# Changing a minibinder against a Clostridium UPF0122 protein

The starting design is an 83-residue, three-helix minibinder that rests mainly through its first and third helices on the UPF0122 protein HMPREF1092_00999 from Clostridium.

Target sequence: MEDRVEVSLLMDCYSPLLTEKQRNIMEMYYNEDLSLAEIAEINKTSRQAIHDVIKRCSKQLLAYENKLNLLQKSLNREEKIISILDDLKKKYSINTEEYDMLKEELEDL

Starting design: MLTKIQLAKLFRKLRRFERFFRRHGKDSKEVRPAIEPLVDYIEDVLDDMKKYIPDHGRGYTRYYIYFYRRNKRLKRLLKELEA

Structure prediction before any mutation:
Amino acid sequence: MEDRVEVSLLMDCYSPLLTEKQRNIMEMYYNEDLSLAEIAEINKTSRQAIHDVIKRCSKQLLAYENKLNLLQKSLNREEKIISILDDLKKKYSINTEEYDMLKEELEDL
Amino acid sequence: MLTKIQLAKLFRKLRRFERFFRRHGKDSKEVRPAIEPLVDYIEDVLDDMKKYIPDHGRGYTRYYIYFYRRNKRLKRLLKELEA
Repeated sequence: MEDRVEVSLLMDCYSPLLTEKQRNIMEMYYNEDLSLAEIAEINKTSRQAIHDVIKRCSKQLLAYENKLNLLQKSLNREEKIISILDDLKKKYSINTEEYDMLKEELEDL
Repeated sequence: MLTKIQLAKLFRKLRRFERFFRRHGKDSKEVRPAIEPLVDYIEDVLDDMKKYIPDHGRGYTRYYIYFYRRNKRLKRLLKELEA
């Protein structure tokens, strides 16, 4: 379960560096919980070929993170955003709607 | 604080919806009614989770970001379907 969350988060960061076919296979496996057999049937290939693609893409995502740290940086940023907004809520009594609007704007940076 | 049971339930709800959405597509009239209660449920969970960040470690922050991003996608989809 934790491994699947990790890979899903890595895909959020690095999926533009994967081909469209690689992205679709990885999404089916990690986010949609399709089996290797189901993915193989959809792609008209063998279970082993799908497994090899998933394994190679997972290693590639980890290599990108080792070099670029985009996931780790986004975790740091999220924790900082929440901390800052909590402080503002306490000091200036901003309501839930204002909090959510500010958070979404900060996430888009 | 989110329990292991609540977390497992939320993962099951998301994965079930993702499989459902793949099967039916965004143009299905069954998709919109499925999205709205899921968005509401995740929103409640996220509001509770953020109270404990960062005090509960990086694993907790990972779950928060994961659900936050998935819920943002669902909210966008809901807006598109309400047009």

Binder helix 1 meets the target's N-terminus and the stretch around its E32. Helix 3 lies across target V5, L75 and E79, while helix 2 reaches target Y99 and D100. All structures and binding outcomes here are computed, not measured. The starting design is the first lead.

## Step 1

Binder T61, in helix 3, touches and hydrogen-bonds to target E79. Is binding gained or reduced with T61->E?

Prediction: Greatly reduced. E61 finds no stable contact and the binder shifts, probably because the new carboxylate repels target E79.

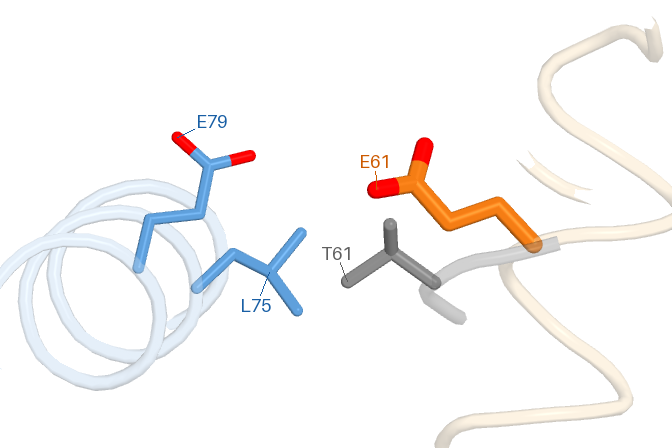
T61->E beside target L75 and E79, with the old side chain gray, the new one orange and target residues blue. Dashes in these pictures mark polar contacts in a single prediction; the text goes by what most predictions agree on, which may be fewer bonds.

## Step 2

Binder F11, in helix 1, rests against target M1 and V5. Is F11->V a worry for binding?

Prediction: No, it should enhance binding greatly. Valine retains only target V5, but binder R15 gains hydrogen bonds to the backbone of target Y29 and Y30. The smaller side chain may let the helix settle better. This becomes the current lead.

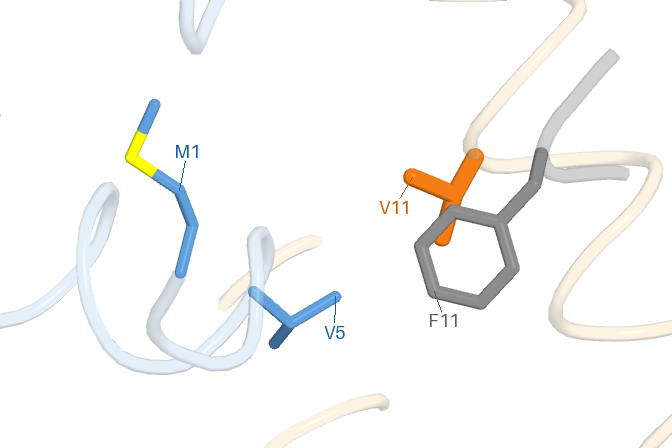
F11->V with target M1 and V5.

## Step 3

Binder E18 (helix 1) touches target E32, while binder R70 (helix 3) hydrogen-bonds to target S8 and salt-bridges to D12. With E18->D/R70->L, would the binder hold on more firmly?

Prediction: No, far less firmly. No reliable placement emerges. Losing the arginine's polar bonds is a plausible cause, though the two changes cannot be separated.

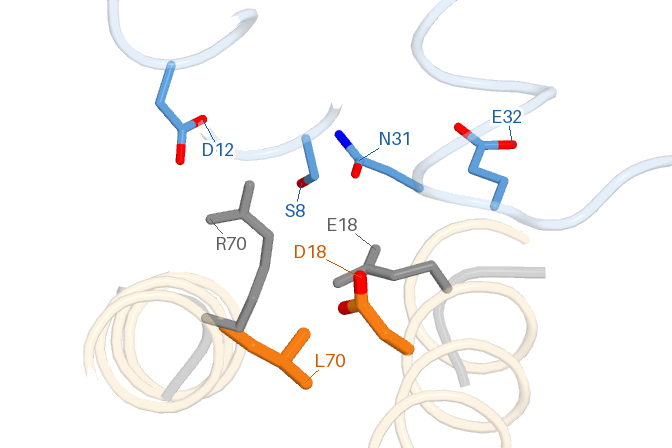
E18->D/R70->L with target S8, D12, N31 and E32.

## Step 4

In helix 3, binder T61 contacts target L75 and E79, and binder Y68 lies against target E107. Would T61->Y/Y68->H outcompete the current lead?

Prediction: No, it would plausibly lose badly. Y61 hydrogen-bonds to the target backbone and H68 to target E107, but binder K50 loses target Y99 and D100. The bulky tyrosine may pry neighbouring contacts apart, although the histidine could contribute.

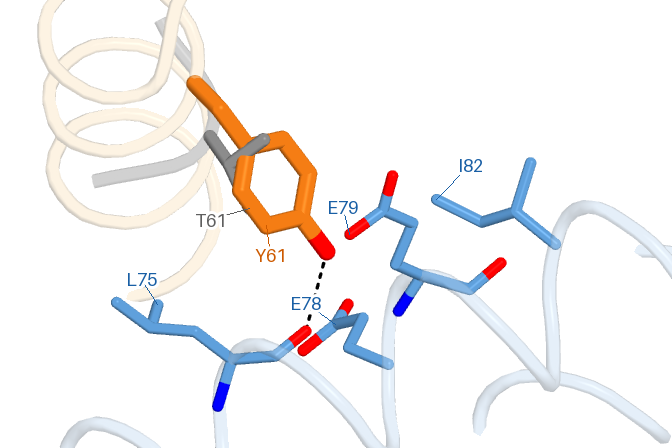
T61->Y with target L75, E78, E79 and I82.

## Step 5

Binder R15 (helix 1) bonds to the backbone of target Y29 and Y30 and pairs with D33, close to positive R4. Binder Y66 (helix 3) covers target V5 and S8. Does R15->D/Y66->I raise or lower binding?

Prediction: It lowers binding sharply, leaving no dependable bound arrangement. The charge reversal, the missing aromatic ring or both could be responsible.

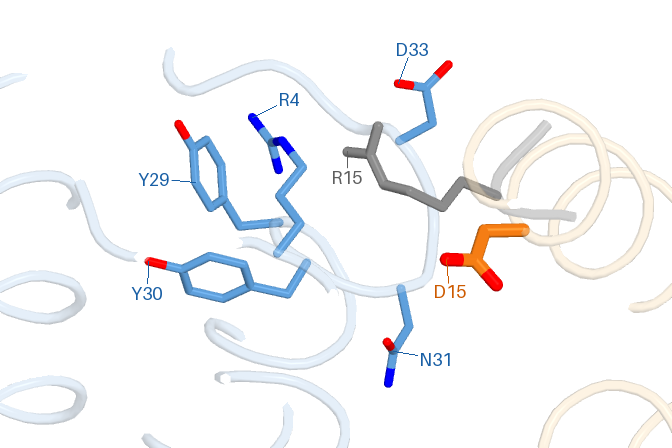
R15->D laid onto the earlier design's pose, with target R4, Y29, Y30, N31 and D33.

## Step 6

Binder K50 (helix 2) touches target Y99 and pairs with D100; binder K72 (helix 3) pairs with target D108. Should K50->M/K72->F concern us?

Prediction: Yes, binding is expected to worsen. M50 nestles against target I82, Y99 and K103, while F72 has no lasting partner. The new packing apparently fails to repay the lost salt bridges.

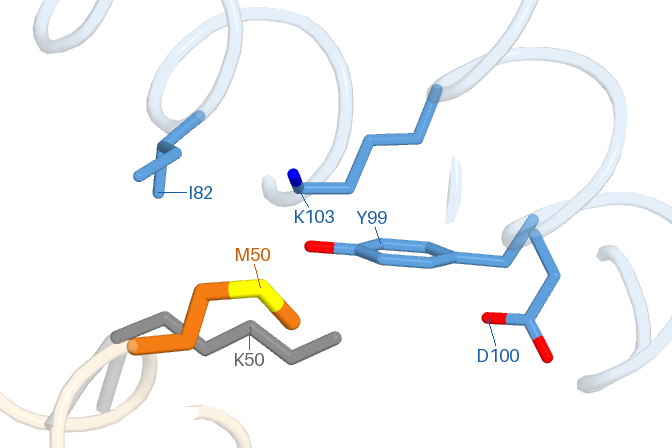
K50->M with target I82, Y99, D100 and K103.

## Step 7

Binder T61 sits on target L75 and E79, and binder Y68 on target E107. Would T61->N/Y68->G give a firmer hold?

Prediction: No, a weaker one. Asparagine preserves threonine's contacts, but G68 makes no steady contact, and binder R58 loses target L75 and N76. Glycine removes packing and may loosen the helix, though its effect is not isolated.

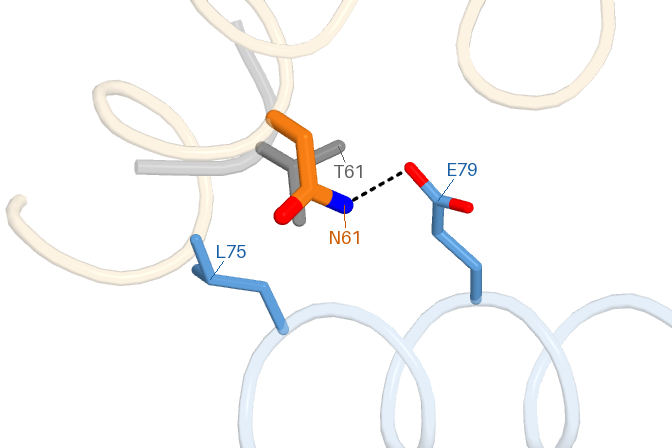
T61->N with target L75 and E79.

## Step 8

Binder K50 leans on target Y99 and salt-bridges to D100. Would K50->I beat the current lead to the target?

Prediction: Plausibly not; they look evenly matched. Isoleucine contacts target I82, Y99 and K103, seemingly offsetting the lost bridge. That casts suspicion on K72->F in step 6. The lead keeps K50.

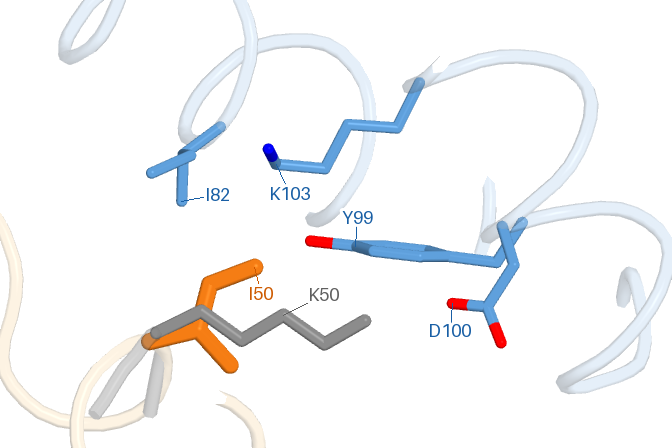
K50->I with target I82, Y99, D100 and K103.

## Step 9

Binder R15 touches target R4 and N31, pairs with D33 and bonds to the nearby backbone. Is binding gained or reduced with R15->D alone?

Prediction: Reduced. Aspartate pairs with target R4 and still touches N31, but the other bonds vanish, and binder R70 loses target S8 and D12. These losses probably outweigh the new bridge. The steeper fall in step 5 suggests that Y66->I added harm.

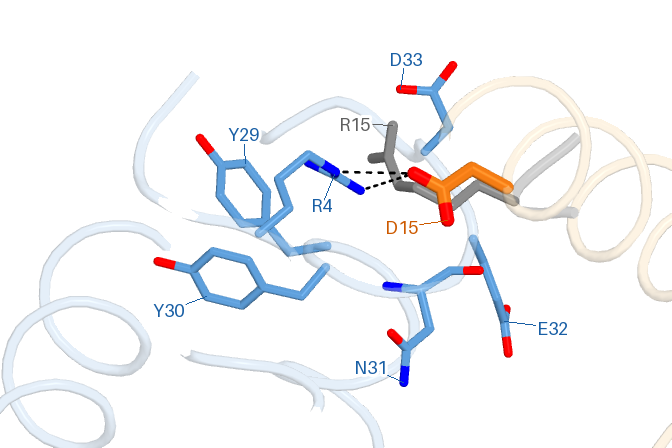
R15->D with target R4, Y29, Y30, N31 and D33.

## Step 10

Binder R19 (helix 1) bonds to the backbone of target D33 and pairs with E38; binder T61 hydrogen-bonds to target E79. Is R19->K/T61->A cause for concern?

Prediction: Yes, binding should worsen greatly. Lysine keeps the salt bridge and touches target L34 but drops the backbone bond. Alanine only grazes target L75 and E79, perhaps being too small for the site. Either change could matter.

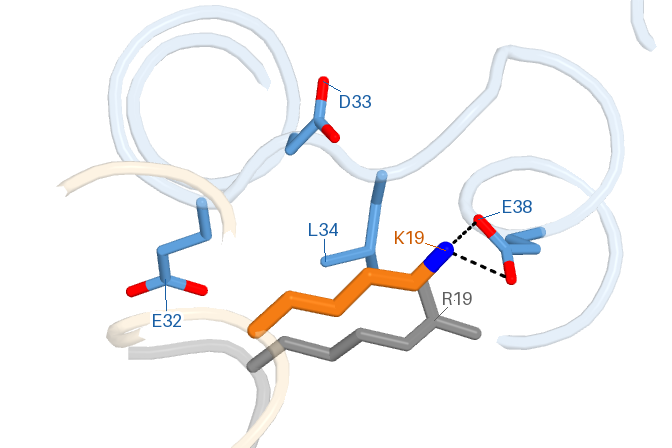
R19->K with target E32, D33, L34 and E38.

## Step 11

Binder I53, in a loop, contacts target E79 and I82; binder I65, in helix 3, contacts target L75 and E78. Would I53->H/I65->F grip more tightly?

Prediction: No, much less tightly. H53 merely brushes target D86, while F65 meets target L9, S74 and L75. Binder R58 also loses packing. Lost hydrophobic contact in the loop or crowding by the phenyl ring may explain this.

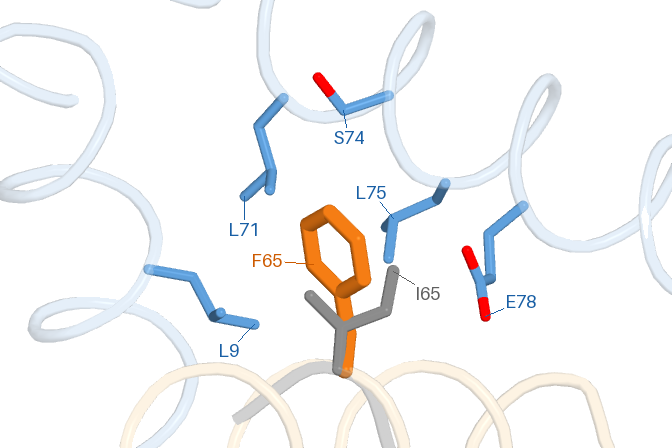
I65->F with target L9, L71, S74, L75 and E78.

## Step 12

Binder R22, in helix 1, touches target M28 and L34 and salt-bridges to E32. Would R22->Y outcompete the current lead?

Prediction: No, it would plausibly lose by a wide margin. Tyrosine lies against target L34 and I42, and binder R70 trades target S8 and D12 for E27. The bridge to target E32 probably helps position the binder.

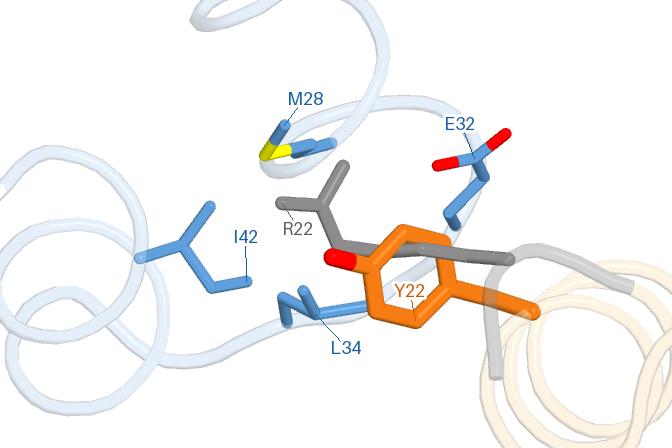
R22->Y with target M28, E32, L34 and I42.

## Step 13

Binder R15 bonds to target Y29, Y30 and D33 while close to R4; binder I65 rests on target L75 and E78. Does binding rise or fall with R15->F/I65->L?

Prediction: It rises. F15 spreads over target M1, R4, N31 and D33, and L65 adds target L9 and S74. Binder A8 and V11 reach target M1, and binder K4 pairs with target E2. Broader packing and relief of charge repulsion may both help, so neither change gets sole credit. Both join V11 in the current lead.

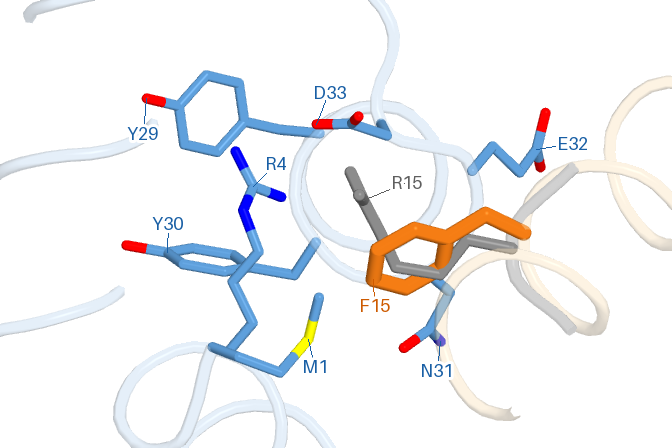
R15->F with target M1, R4, Y29, Y30, N31 and D33.

## Step 14

Binder F15 covers target M1, R4, N31 and D33. Should we worry about F15->K?

Prediction: Yes, binding is expected to weaken. Lysine bonds to the backbone of target Y30 but puts positive charge back beside R4. Binder positions 11, 12 and 15 all lose target M1, suggesting that the ring helps organise this patch.

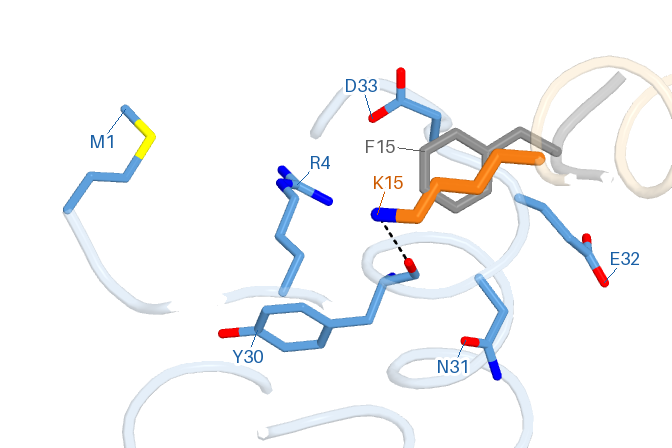
F15->K with target M1, R4, Y30, N31 and D33.

## Step 15

Binder F15 spans target M1, R4, N31 and D33, and binder Y66 spans target V5, S8 and L9. With F15->K/Y66->F, would the hold be firmer?

Prediction: No, far weaker. K15 again sits near target R4, and F66 keeps target V5 and S8 but loses L9. The drop exceeds that of step 14, so the tyrosine hydroxyl may matter, although no hydrogen bond to the target explains why.

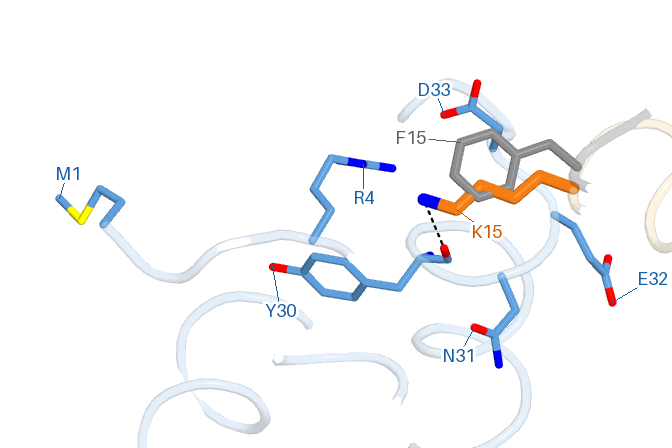
F15->K with target M1, R4, Y30, N31, E32 and D33.

## Step 16

Binder R69, in helix 3, salt-bridges to target D12 and hydrogen-bonds to S74. Would R69->N outcompete the current lead?

Prediction: Plausibly not; the two look level. Asparagine touches and hydrogen-bonds to target D12. Binder R73 loses its bridge to that residue, but binder R62 gains one to target E6, perhaps compensating. The lead keeps R69.

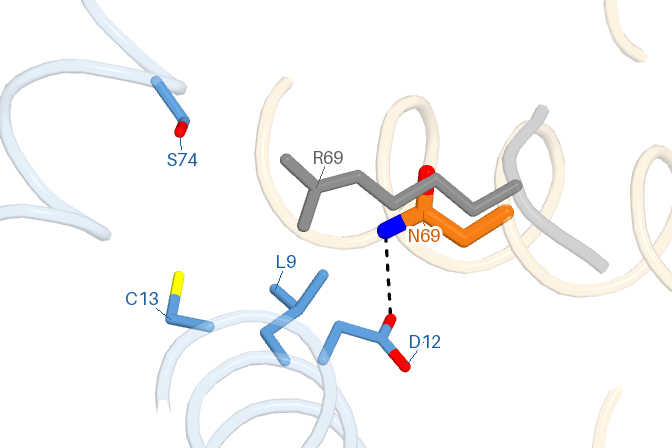
R69->N with target L9, D12, C13 and S74.

## What this target wants

The best design carries F11->V/R15->F/I65->L and is predicted to bind far better than the start, with a confidently modelled interface.

Final design: MLTKIQLAKLVRKLFRFERFFRRHGKDSKEVRPAIEPLVDYIEDVLDDMKKYIPDHGRGYTRYYLYFYRRNKRLKRLLKELEA

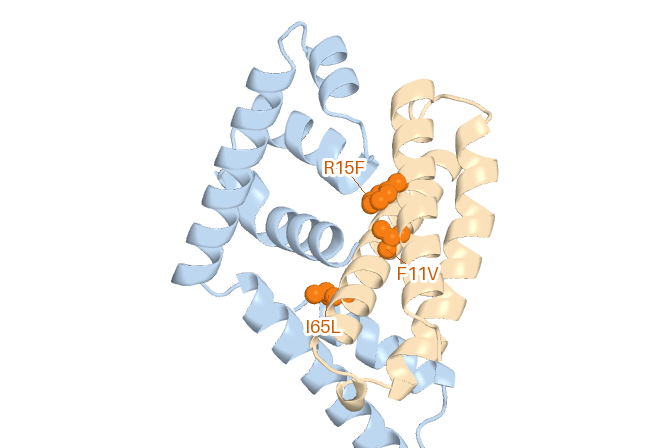
The final complex, with the target pale blue, the binder pale orange and the side chains changed by F11->V/R15->F/I65->L as orange spheres.

On binder helix 1, the predictions favor compact valine at 11 and uncharged, aromatic phenylalanine at 15, together covering the target's N-terminus. They also favor arginine at 22, paired with target E32.

On helix 3, they favor small, polar threonine at 61 against target L75 and E79, leucine at 65 between target L9 and L75, and tyrosine at 66. Binder I53 and Y68, and the positive R70 and K72 facing target D12 and D108, also look worth keeping. Much of this evidence comes from paired changes. Binder positions 50 and 69 appear more tolerant, accepting isoleucine and asparagine respectively.

The predictions disfavor an acid at binder position 61, aspartate or lysine at 15, and tyrosine in place of the salt-bridging arginine at 22.